Engineer: The target is a DUF3489 domain-containing protein from Sphingomonadales, possibly just one domain of it: MTKQTDTAAAPKRETKINKVVALLKRKQGATLDDMVKATGWLPHTARAAMTGLKKKGHTIERDTRGEVSCYHITKSA

The starting design is an antibody Fv: VH: EVQLVESGAEVKKPGSSVKVSCKASGGTFRNYEDTWVRQAPGQGLEWVGGFFLKSGIANYAQKFQGRVTITADESTSTAYMELTSLTSEDTAVYYCARERIMTNKRTDPWGQGTLVTVSS VL: DIQLTQSPSSLSASVGDRVTITCQASQDIEKYLNWYQQKPGKAPNLLIYDANKLQTGVPSRFRGSGSGTDFTFTISSLQPEDIATYYCQQDYKIIDTFGQGTRLEIK

Co-folded model of the target and the binder:
């Protein structure tokens, strides 16, 4: 007999990745801090998520807003 | 200060195409969108599309998808909008504009407008 | 595409009056709403960006406020040179949209 257990306490990674995509699809883009605040991830986790999005075929442009990096999806996969 | 100067007014027959140019002078930053907005006589502003210079990617309002092509030539500092299969409903002033993106400061200049008249 | 609905479509006011124009977005656009002034025969001129930031050289009688879906543009004391049509515009998404415009006349 097989049982399925659902853990309601752990947020889904797919939901947090969707937040990152939504931020990056804004015309004005998102900073790393924007992504960290939206997901609760560590900065390096947010960077890894962007690497994964690029591997899926998203075009992500980087520029500087003042003294911080800013990122923008200009073409979706 | 960036200044945008558009090509002259055009009179076109239905079914033809028009290509409007927009030449920029001044400015050295590359993180902008060459934007096109039109305004029919007595009507409001309508976004047509834009071209991200840095990525080379254009995006168009759904209404114009398939009929409009927006490009830019960085070496001549000139943006272009081509609209095909013209009808009388395309009679409008066509403005170019430049929108800085991913920035805390805006100085977004506009061209003077190009009247395109479509009549038989 | 994000719809922007301005109110009113037109209004008349006297010099010195406080003028208020509203813009409602069909979805949450955070602060990414701009206000333009267009005088007859001229290109639009940016007055306010990011909901409440005054563009350089724009008189302080112009003010913007709001976030999310509801935005307000105010002229604190109307001047004769403020005759124009005013547009809200969102640049939250890559596909921009404009409100339908508000024509302002002076009595």
């Amino acid at each position: 007999m097989t049982k399925q257990t659902d853990t309601a306490a752990a947020p889904k990674r797919e939901t947090k990745i969707n937040k990152v995509v939504a931020l990056l699809k804004r015309k004005q883009g998102a900073t790393l801090d924007d992504m960290v605040k939206a997901t609760g991830w560590l900065p390096h986790t947010a960077r890894a998520a962007m690497t994964g999005l690029k591997k899926k075929g998203h075009t992500i442009e980087r520029d500087t807003r003042g003294e911080v990096s800013c990122y923008h999806i200009t073409k979706s996969a | 200060e960036v200044q945008l100067v558009e090509s002259g007014a055009e009179v076109k027959k239905p079914g033809s195409s028009v290509k409007v140019s927009c030449k920029a002078s001044g400015g050295t930053f590359r993180n902008y969108e060459d934007t096109w907005v039109r305004q029919a006589p007595g009507q409001g502003l309508e976004w047509v599309g834009g071209f991200f210079l840095k990525s080379g990617i254009a995006n168009y309002a759904q209404k114009f998808q398939g009929r409009v092509t927006i490009t830019a030539d960085e070496s001549t500092s000139t943006a272009y909008m081509e609209l095909t299969s013209l009808t009388s409903e395309d009679t409008a002033v066509y403005y170019c504009a430049r929108e800085r993106i991913m920035t805390n400061k805006r100085t977004d200049p506009w061209g003077q407008g190009t009247l395109v008249t479509v009549s038989s | 595409d994000i719809q922007l609905t301005q109110s009113p479509s037109s209004l008349s006011a006297s010099v010195g009056d406080r003028v208020t124009i509203t813009c409602q977005a069909s979805q949450d656009i955070e602060k990414y709403l701009n206000w333009y002034q267009q005088k007859p025969g001229k290109a639009p001129n940016l007055l306010i960006y990011d909901a409440n930031k005054l563009q350089t050289g724009v008189p302080s009688r112009f003010r913007g406020s709001g976030s999310g879906t509801d935005f307000t543009f105010t002229i604190s004391s109307l001047q004769p040179e403020d005759i124009a049509t005013y547009y809200c515009q969102q640049d939250y998404k890559i596909i921009d949209t404009f409100g339908q415009g508000t024509r302002l006349e002076i009595k």

How does it sit, with each chain numbered sequentially?

Analyst: It covers the target's loop from Arg26 to Gln28 and the strands beside it. Target Lys27 forms salt bridges with heavy-chain Glu33 and Glu99 and light-chain Asp96, while CDR-H2 and CDR-H3 rest against the strands. Every structure and outcome here is computed rather than measured, however plausible it sounds.

Engineer: In CDR-H2, heavy-chain Ser55 lies against target Glu61 and Thr74, and Ile57 against target Thr74 and Lys75. Could S55G with I57L give a tighter hold?

Analyst: No, the predicted hold is looser, with no reliable pose. Glycine removes a hydroxyl and leucine moves a branch point, but their effects can't be separated.

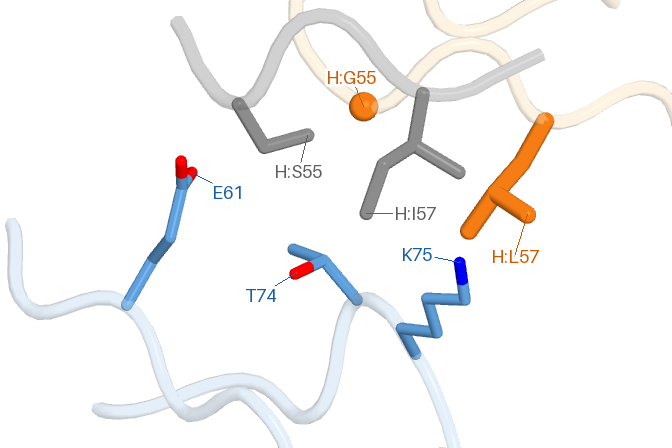
Heavy-chain S55G and I57L near target Glu61, Thr74 and Lys75, with old side chains gray, new ones orange and target residues blue. Here and below, any dashes link polar atoms that lie close in one sampled model; the text goes by what most predictions agree on, which may be fewer bonds.

Engineer: Heavy-chain Asn31, in CDR-H1, hydrogen-bonds to target Asp63. Is the N31H variant predicted to be the better binder?

Analyst: No, predicted worse, and its placement is uncertain. A ring may not reproduce the small amide's bonding geometry.

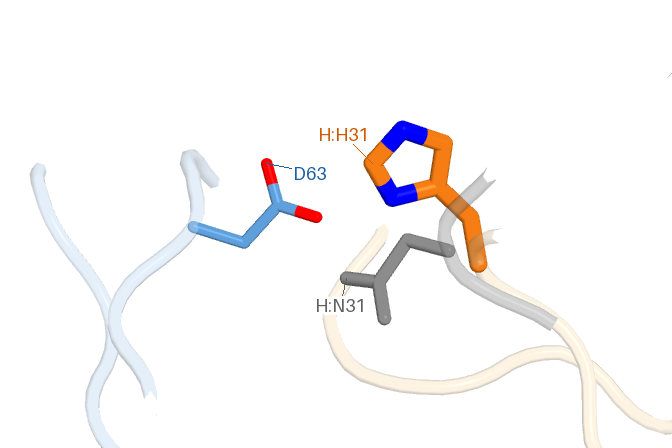
Heavy-chain N31H beside target Asp63.

Engineer: Characterise the effect of heavy-chain S55L with light-chain D96Q. The serine contacts target Glu61 and Thr74, and the CDR-L3 aspartate pairs with target Lys27.

Analyst: Unfavourable: predicted binding suffers greatly, and no dependable pose emerges. Leucine brings bulk to a polar spot and glutamine cannot form a salt bridge, so either could be responsible.

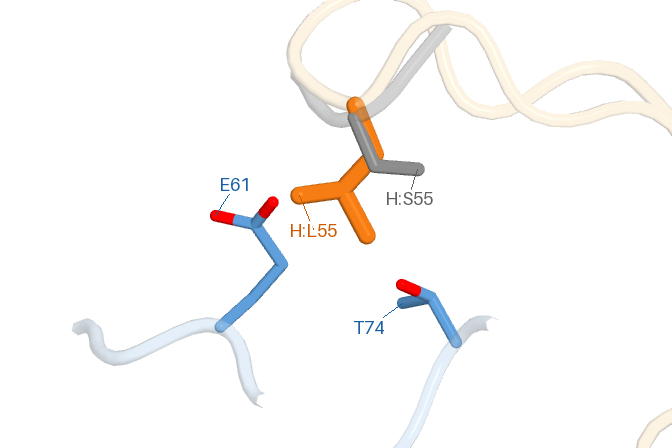
Heavy-chain S55L near target Glu61 and Thr74, overlaid on the earlier design's pose.

Engineer: Heavy-chain Asn31 bonds to target Asp63, and Glu99, in CDR-H3, to target Lys27 and Gln28. Tell me if N31W with E99W compromises binding.

Analyst: Yes, predicted binding is compromised, and the arrangement is unclear. Large rings replacing polar partners could cause crowding, and a charge near the lysine is gone.

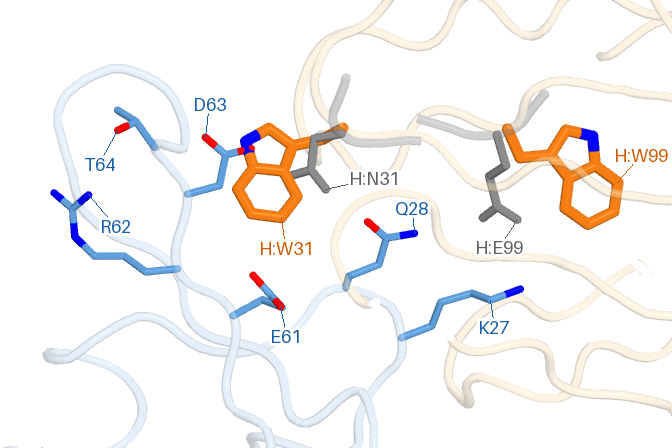
Heavy-chain N31W and E99W, overlaid on the earlier design's pose, with target Lys27, Gln28 and Asp63.

Engineer: Heavy-chain Met102, in CDR-H3, nestles among target Gln28, Asp63, Cys70, Tyr71 and His72, and its backbone bonds to Gln28. Could M102L tighten the hold?

Analyst: No, the modelled hold is much looser, without a trustworthy pose. The site may need methionine's slender, flexible shape as well as its hydrophobicity.

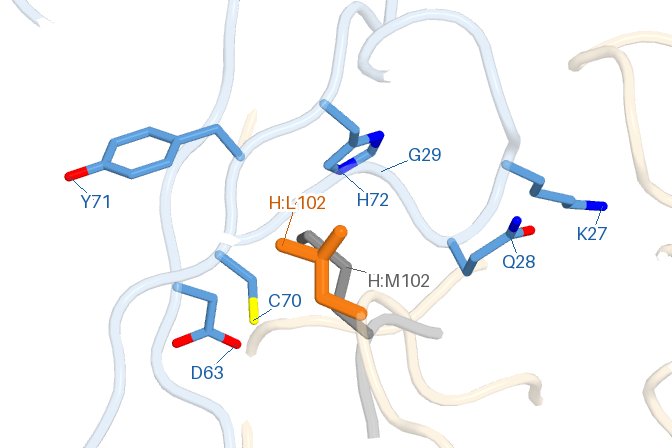
Heavy-chain M102L among target Gln28, Asp63, Cys70, Tyr71 and His72.

Engineer: Light-chain Tyr92, in CDR-L3, leans on target Arg26 and shares a backbone hydrogen bond with target Lys27. Is Y92W predicted to bind better?

Analyst: No, predicted far worse, with no settled placement. Perhaps the larger ring cannot fit beside the arginine while preserving that backbone bond.

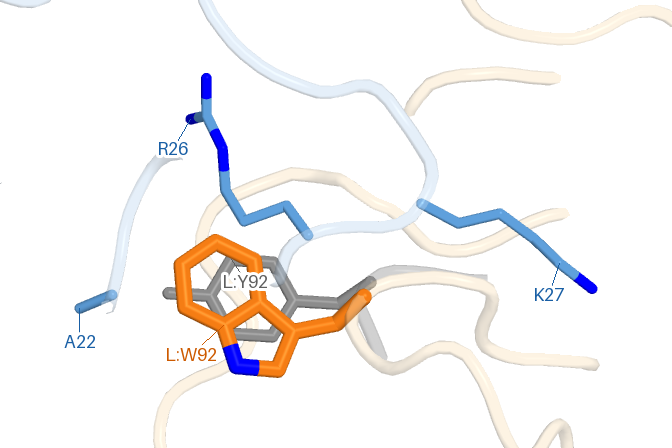
Light-chain Y92W near target Ala22, Arg26 and Lys27.

Engineer: Heavy-chain Phe52, in CDR-H2, rests against target Lys27, His72 and Thr74. Characterise the effect of F52D.

Analyst: Strongly unfavourable in the prediction, which leaves the pose unresolved. An acid might seem to suit the lysine, but it probably cannot make up for the ring's broad contact surface.

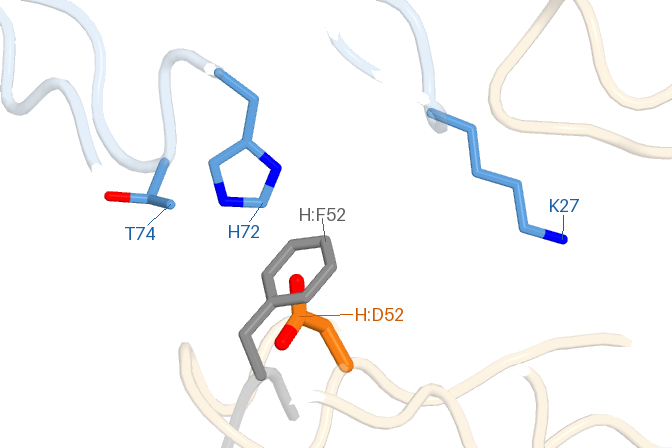
Heavy-chain F52D beside target Lys27, His72 and Thr74.

Engineer: Heavy-chain Ile57 touches target Thr74 and Lys75. Tell me if I57T compromises binding.

Analyst: It doesn't; it strengthens predicted binding and becomes the running best. Heavy-chain Thr57 hydrogen-bonds to target Thr74 and still contacts Lys75, while heavy-chain Asn59 gains a bond to the backbone of target Thr74. Threonine keeps isoleucine's branching and adds a hydroxyl, which likely suits this polar strand.

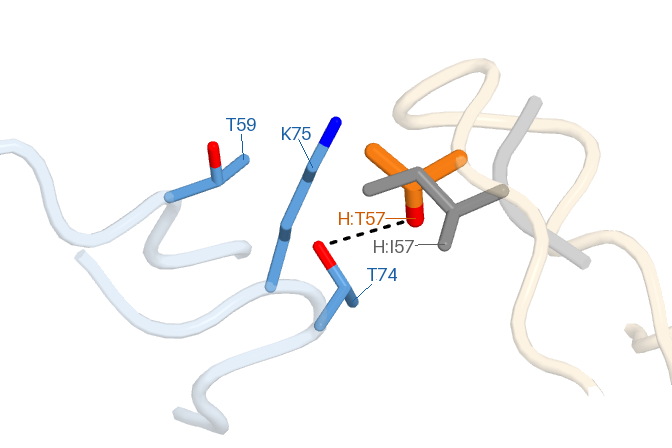
Heavy-chain I57T with target Thr59, Thr74 and Lys75.

Engineer: In the running best, heavy-chain Ser55 hydrogen-bonds to target Glu61 and Thr74, and light-chain Lys93, in CDR-L3, only grazes target Lys25 and Lys27. Could S55A with K93L give a tighter hold?

Analyst: No, a much looser hold is expected, and the pose is unreliable. Losing the serine's hydroxyl is a plausible cause, though the leucine may contribute.

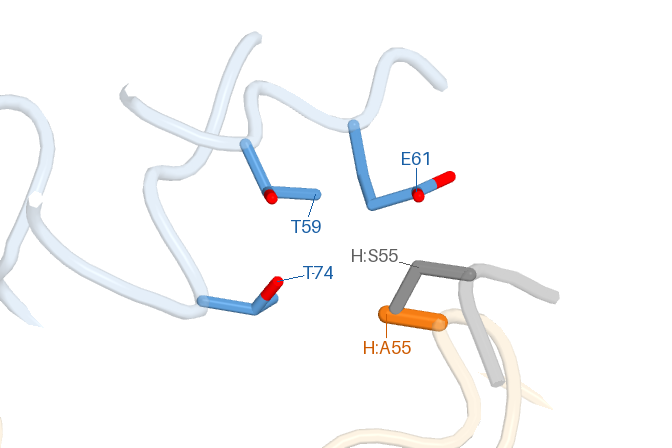
Heavy-chain S55A near target Thr59, Glu61 and Thr74.

Engineer: Light-chain Tyr92 engages target Arg26 and Lys27, while its neighbour Lys93 makes little contact. Is Y92H with K93L predicted to be the better binder?

Analyst: No, predicted worse. Light-chain Leu93 reaches target Ala22 and Lys25, but His92 only skims the loop, losing the tyrosine's packing and backbone bond. Heavy-chain Met102 also loses its packing against target Gln28. New hydrogen bonds elsewhere, including light-chain Tyr32 to target Arg26, apparently don't compensate.

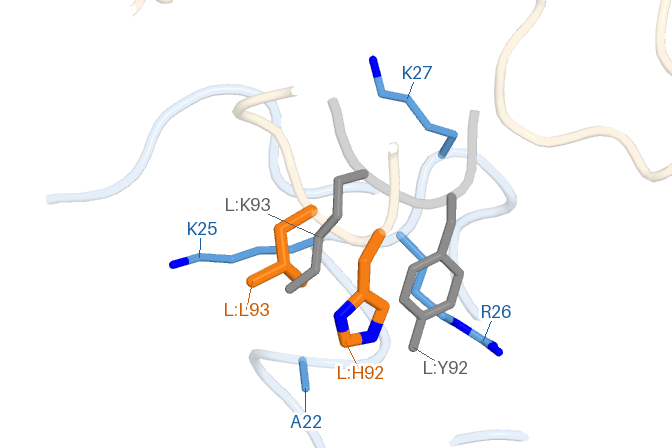
Light-chain Y92H and K93L with target Ala22, Lys25, Arg26 and Lys27.

Engineer: Heavy-chain Thr103, in CDR-H3, just brushes target Gln28 and Arg65, as light-chain Lys93 does target Lys25 and Lys27. Characterise T103Q together with K93L.

Analyst: Unfavourable: predicted binding suffers. Yet heavy-chain Gln103 hydrogen-bonds to target Asp63 and the backbone of Thr64, and light-chain Leu93 lies against target Lys25. These added contacts don't explain the decline.

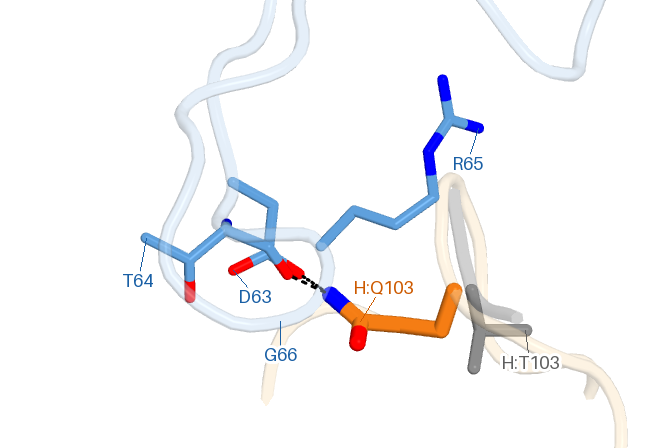
Heavy-chain T103Q near target Asp63, Thr64, Arg65 and Gly66.

Engineer: Now heavy-chain T103Q, at that lightly touching threonine, comes with light-chain D96E, where the aspartate pairs with target Lys27. Tell me if this compromises binding.

Analyst: It doesn't; predicted binding strengthens greatly, making this the running best. Heavy-chain Gln103 again bonds to target Asp63 and Thr64. Light-chain Glu96 keeps the salt bridge and also packs against target Lys27. Longer side chains probably reach their partners better, though neither replacement is tested alone. The contrast with the previous design suggests that D96E helps, K93L hurts, or both.

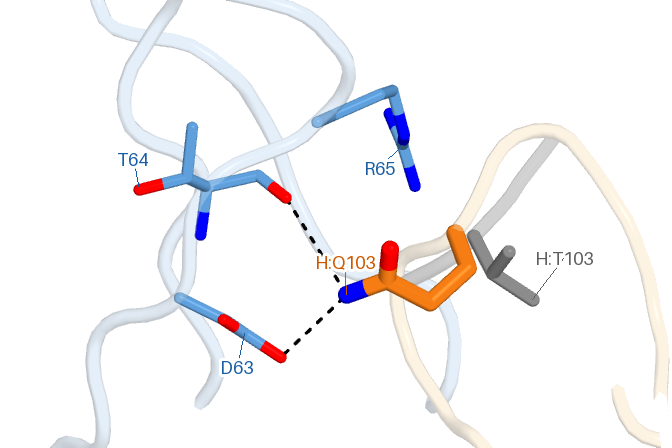
Heavy-chain T103Q with target Asp63, Thr64 and Arg65.

Engineer: Heavy-chain Asn59, in CDR-H2, bonds to the backbone of target Thr74, and Gln103 to target Asp63 and Thr64. Could N59L with Q103H tighten the hold?

Analyst: No, the computed hold is far looser, with no credible pose. Leucine's side chain cannot hydrogen-bond, and histidine lacks glutamine's flexible reach. Either might account for it.

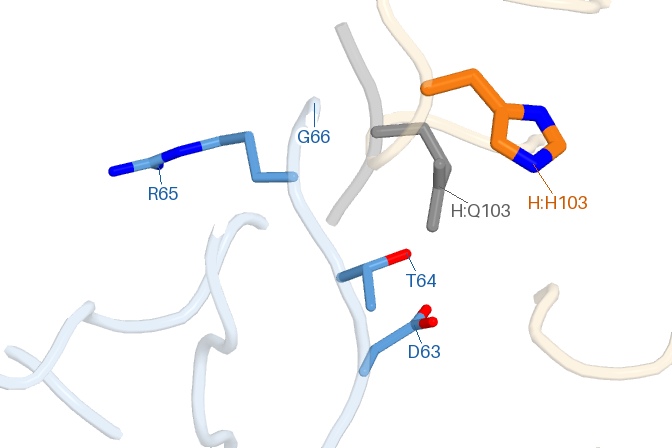
Heavy-chain Q103H near target Asp63, Thr64, Arg65 and Gly66.

Engineer: Heavy-chain Phe52 now rests on target His72 and Thr74. Is the F52S variant predicted to be better?

Analyst: No, predicted much worse, and its position is doubtful. Serine and aspartate both fare badly here, which points to the missing ring as the shared problem.

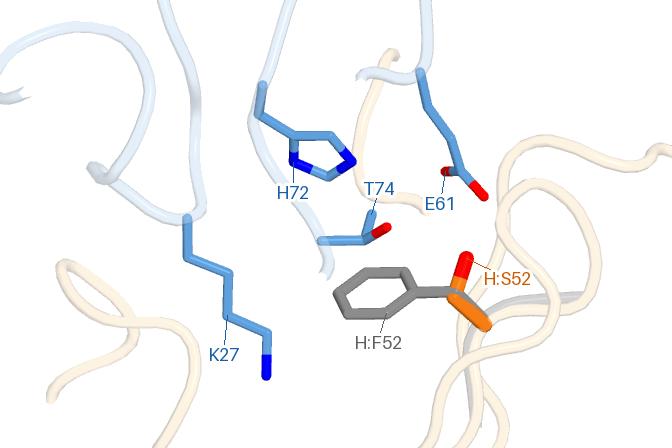
Heavy-chain F52S, overlaid on the earlier design's pose, near target Lys27, Glu61, His72 and Thr74.

Engineer: Heavy-chain Met102 still sits among target Gln28, Asp63, Cys70, Tyr71 and His72. Characterise the effect of M102F.

Analyst: Very unfavourable for modelled binding. The ring keeps those contacts except Gln28, but heavy-chain Ile101 loses target Lys27 and Gln28, and heavy-chain Gln103 loses its bond to target Asp63. The rigid ring seems to displace its neighbours. As with leucine, being hydrophobic appears insufficient.

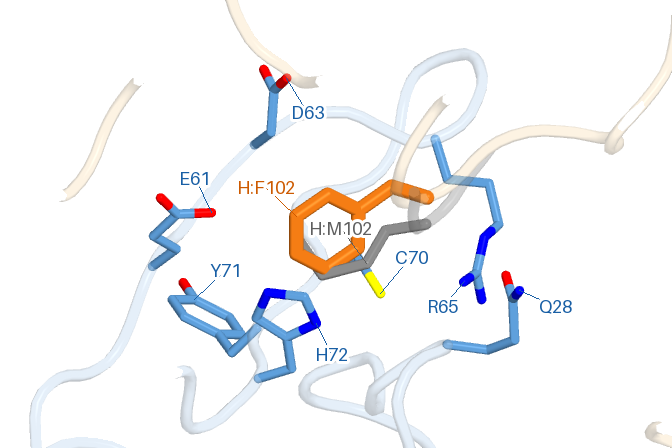
Heavy-chain M102F among target Gln28, Asp63, Cys70, Tyr71 and His72.

Engineer: Heavy-chain Ser55 bonds to target Glu61 and Thr74. Light-chain Ile94, in CDR-L3, touches target Lys27 and Thr74, and its backbone bonds to Lys27. Tell me if S55V with I94Y compromises binding.

Analyst: Yes, predicted binding is severely compromised. Light-chain Tyr94 keeps target Lys27 and bonds to His72, but leaves Thr74. Heavy-chain Val55 touches target Thr74 without the serine's hydrogen bonds. Heavy-chain Phe52 and Thr57 also lose their grip on that threonine, and Thr57 leaves target Thr59. Disruption around Thr74 is the likely cost, from either replacement or both.

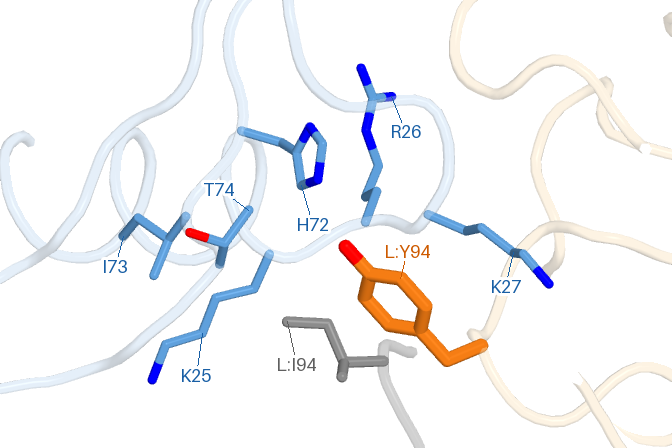
Light-chain I94Y near target Lys27, His72 and Thr74.

Engineer: Which design is best overall?

Analyst: The one carrying heavy-chain I57T and T103Q with light-chain D96E. It is predicted to bind far better than the start, with moderate confidence in its interface.

Its sequence is: VH: EVQLVESGAEVKKPGSSVKVSCKASGGTFRNYEDTWVRQAPGQGLEWVGGFFLKSGTANYAQKFQGRVTITADESTSTAYMELTSLTSEDTAVYYCARERIMQNKRTDPWGQGTLVTVSS VL: DIQLTQSPSSLSASVGDRVTITCQASQDIEKYLNWYQQKPGKAPNLLIYDANKLQTGVPSRFRGSGSGTDFTFTISSLQPEDIATYYCQQDYKIIETFGQGTRLEIK

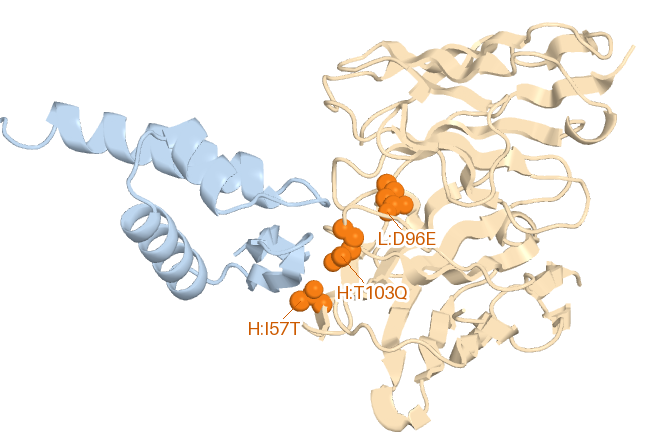
The whole final complex, with the target pale blue, the binder pale orange and side chains that differ from the start as orange spheres.

Engineer: What does this target want from a binder?

Analyst: At the target's loop, the predictions favour acids for Lys27, from heavy-chain Glu33 and light-chain Glu96, with light-chain Glu30 and Tyr92 meeting Arg26. Along the strands they favour small hydroxyl side chains at heavy-chain 55 and 57 for target Thr74, and amides at heavy-chain 31, 59 and 103 for target Asp63 and the exposed backbone. Heavy-chain 52 appears to need its aromatic ring against target His72 and Thr74, and heavy-chain 102 a flexible methionine.

They disfavour small polar residues at heavy-chain 52, branched or aromatic ones at heavy-chain 102, histidine at heavy-chain 31 and tryptophan at light-chain 92. Every design that replaces heavy-chain Ser55 or carries light-chain K93L also fares worse, though always alongside another replacement. Overall, they favour keeping the snug packing and extending the polar contacts around it.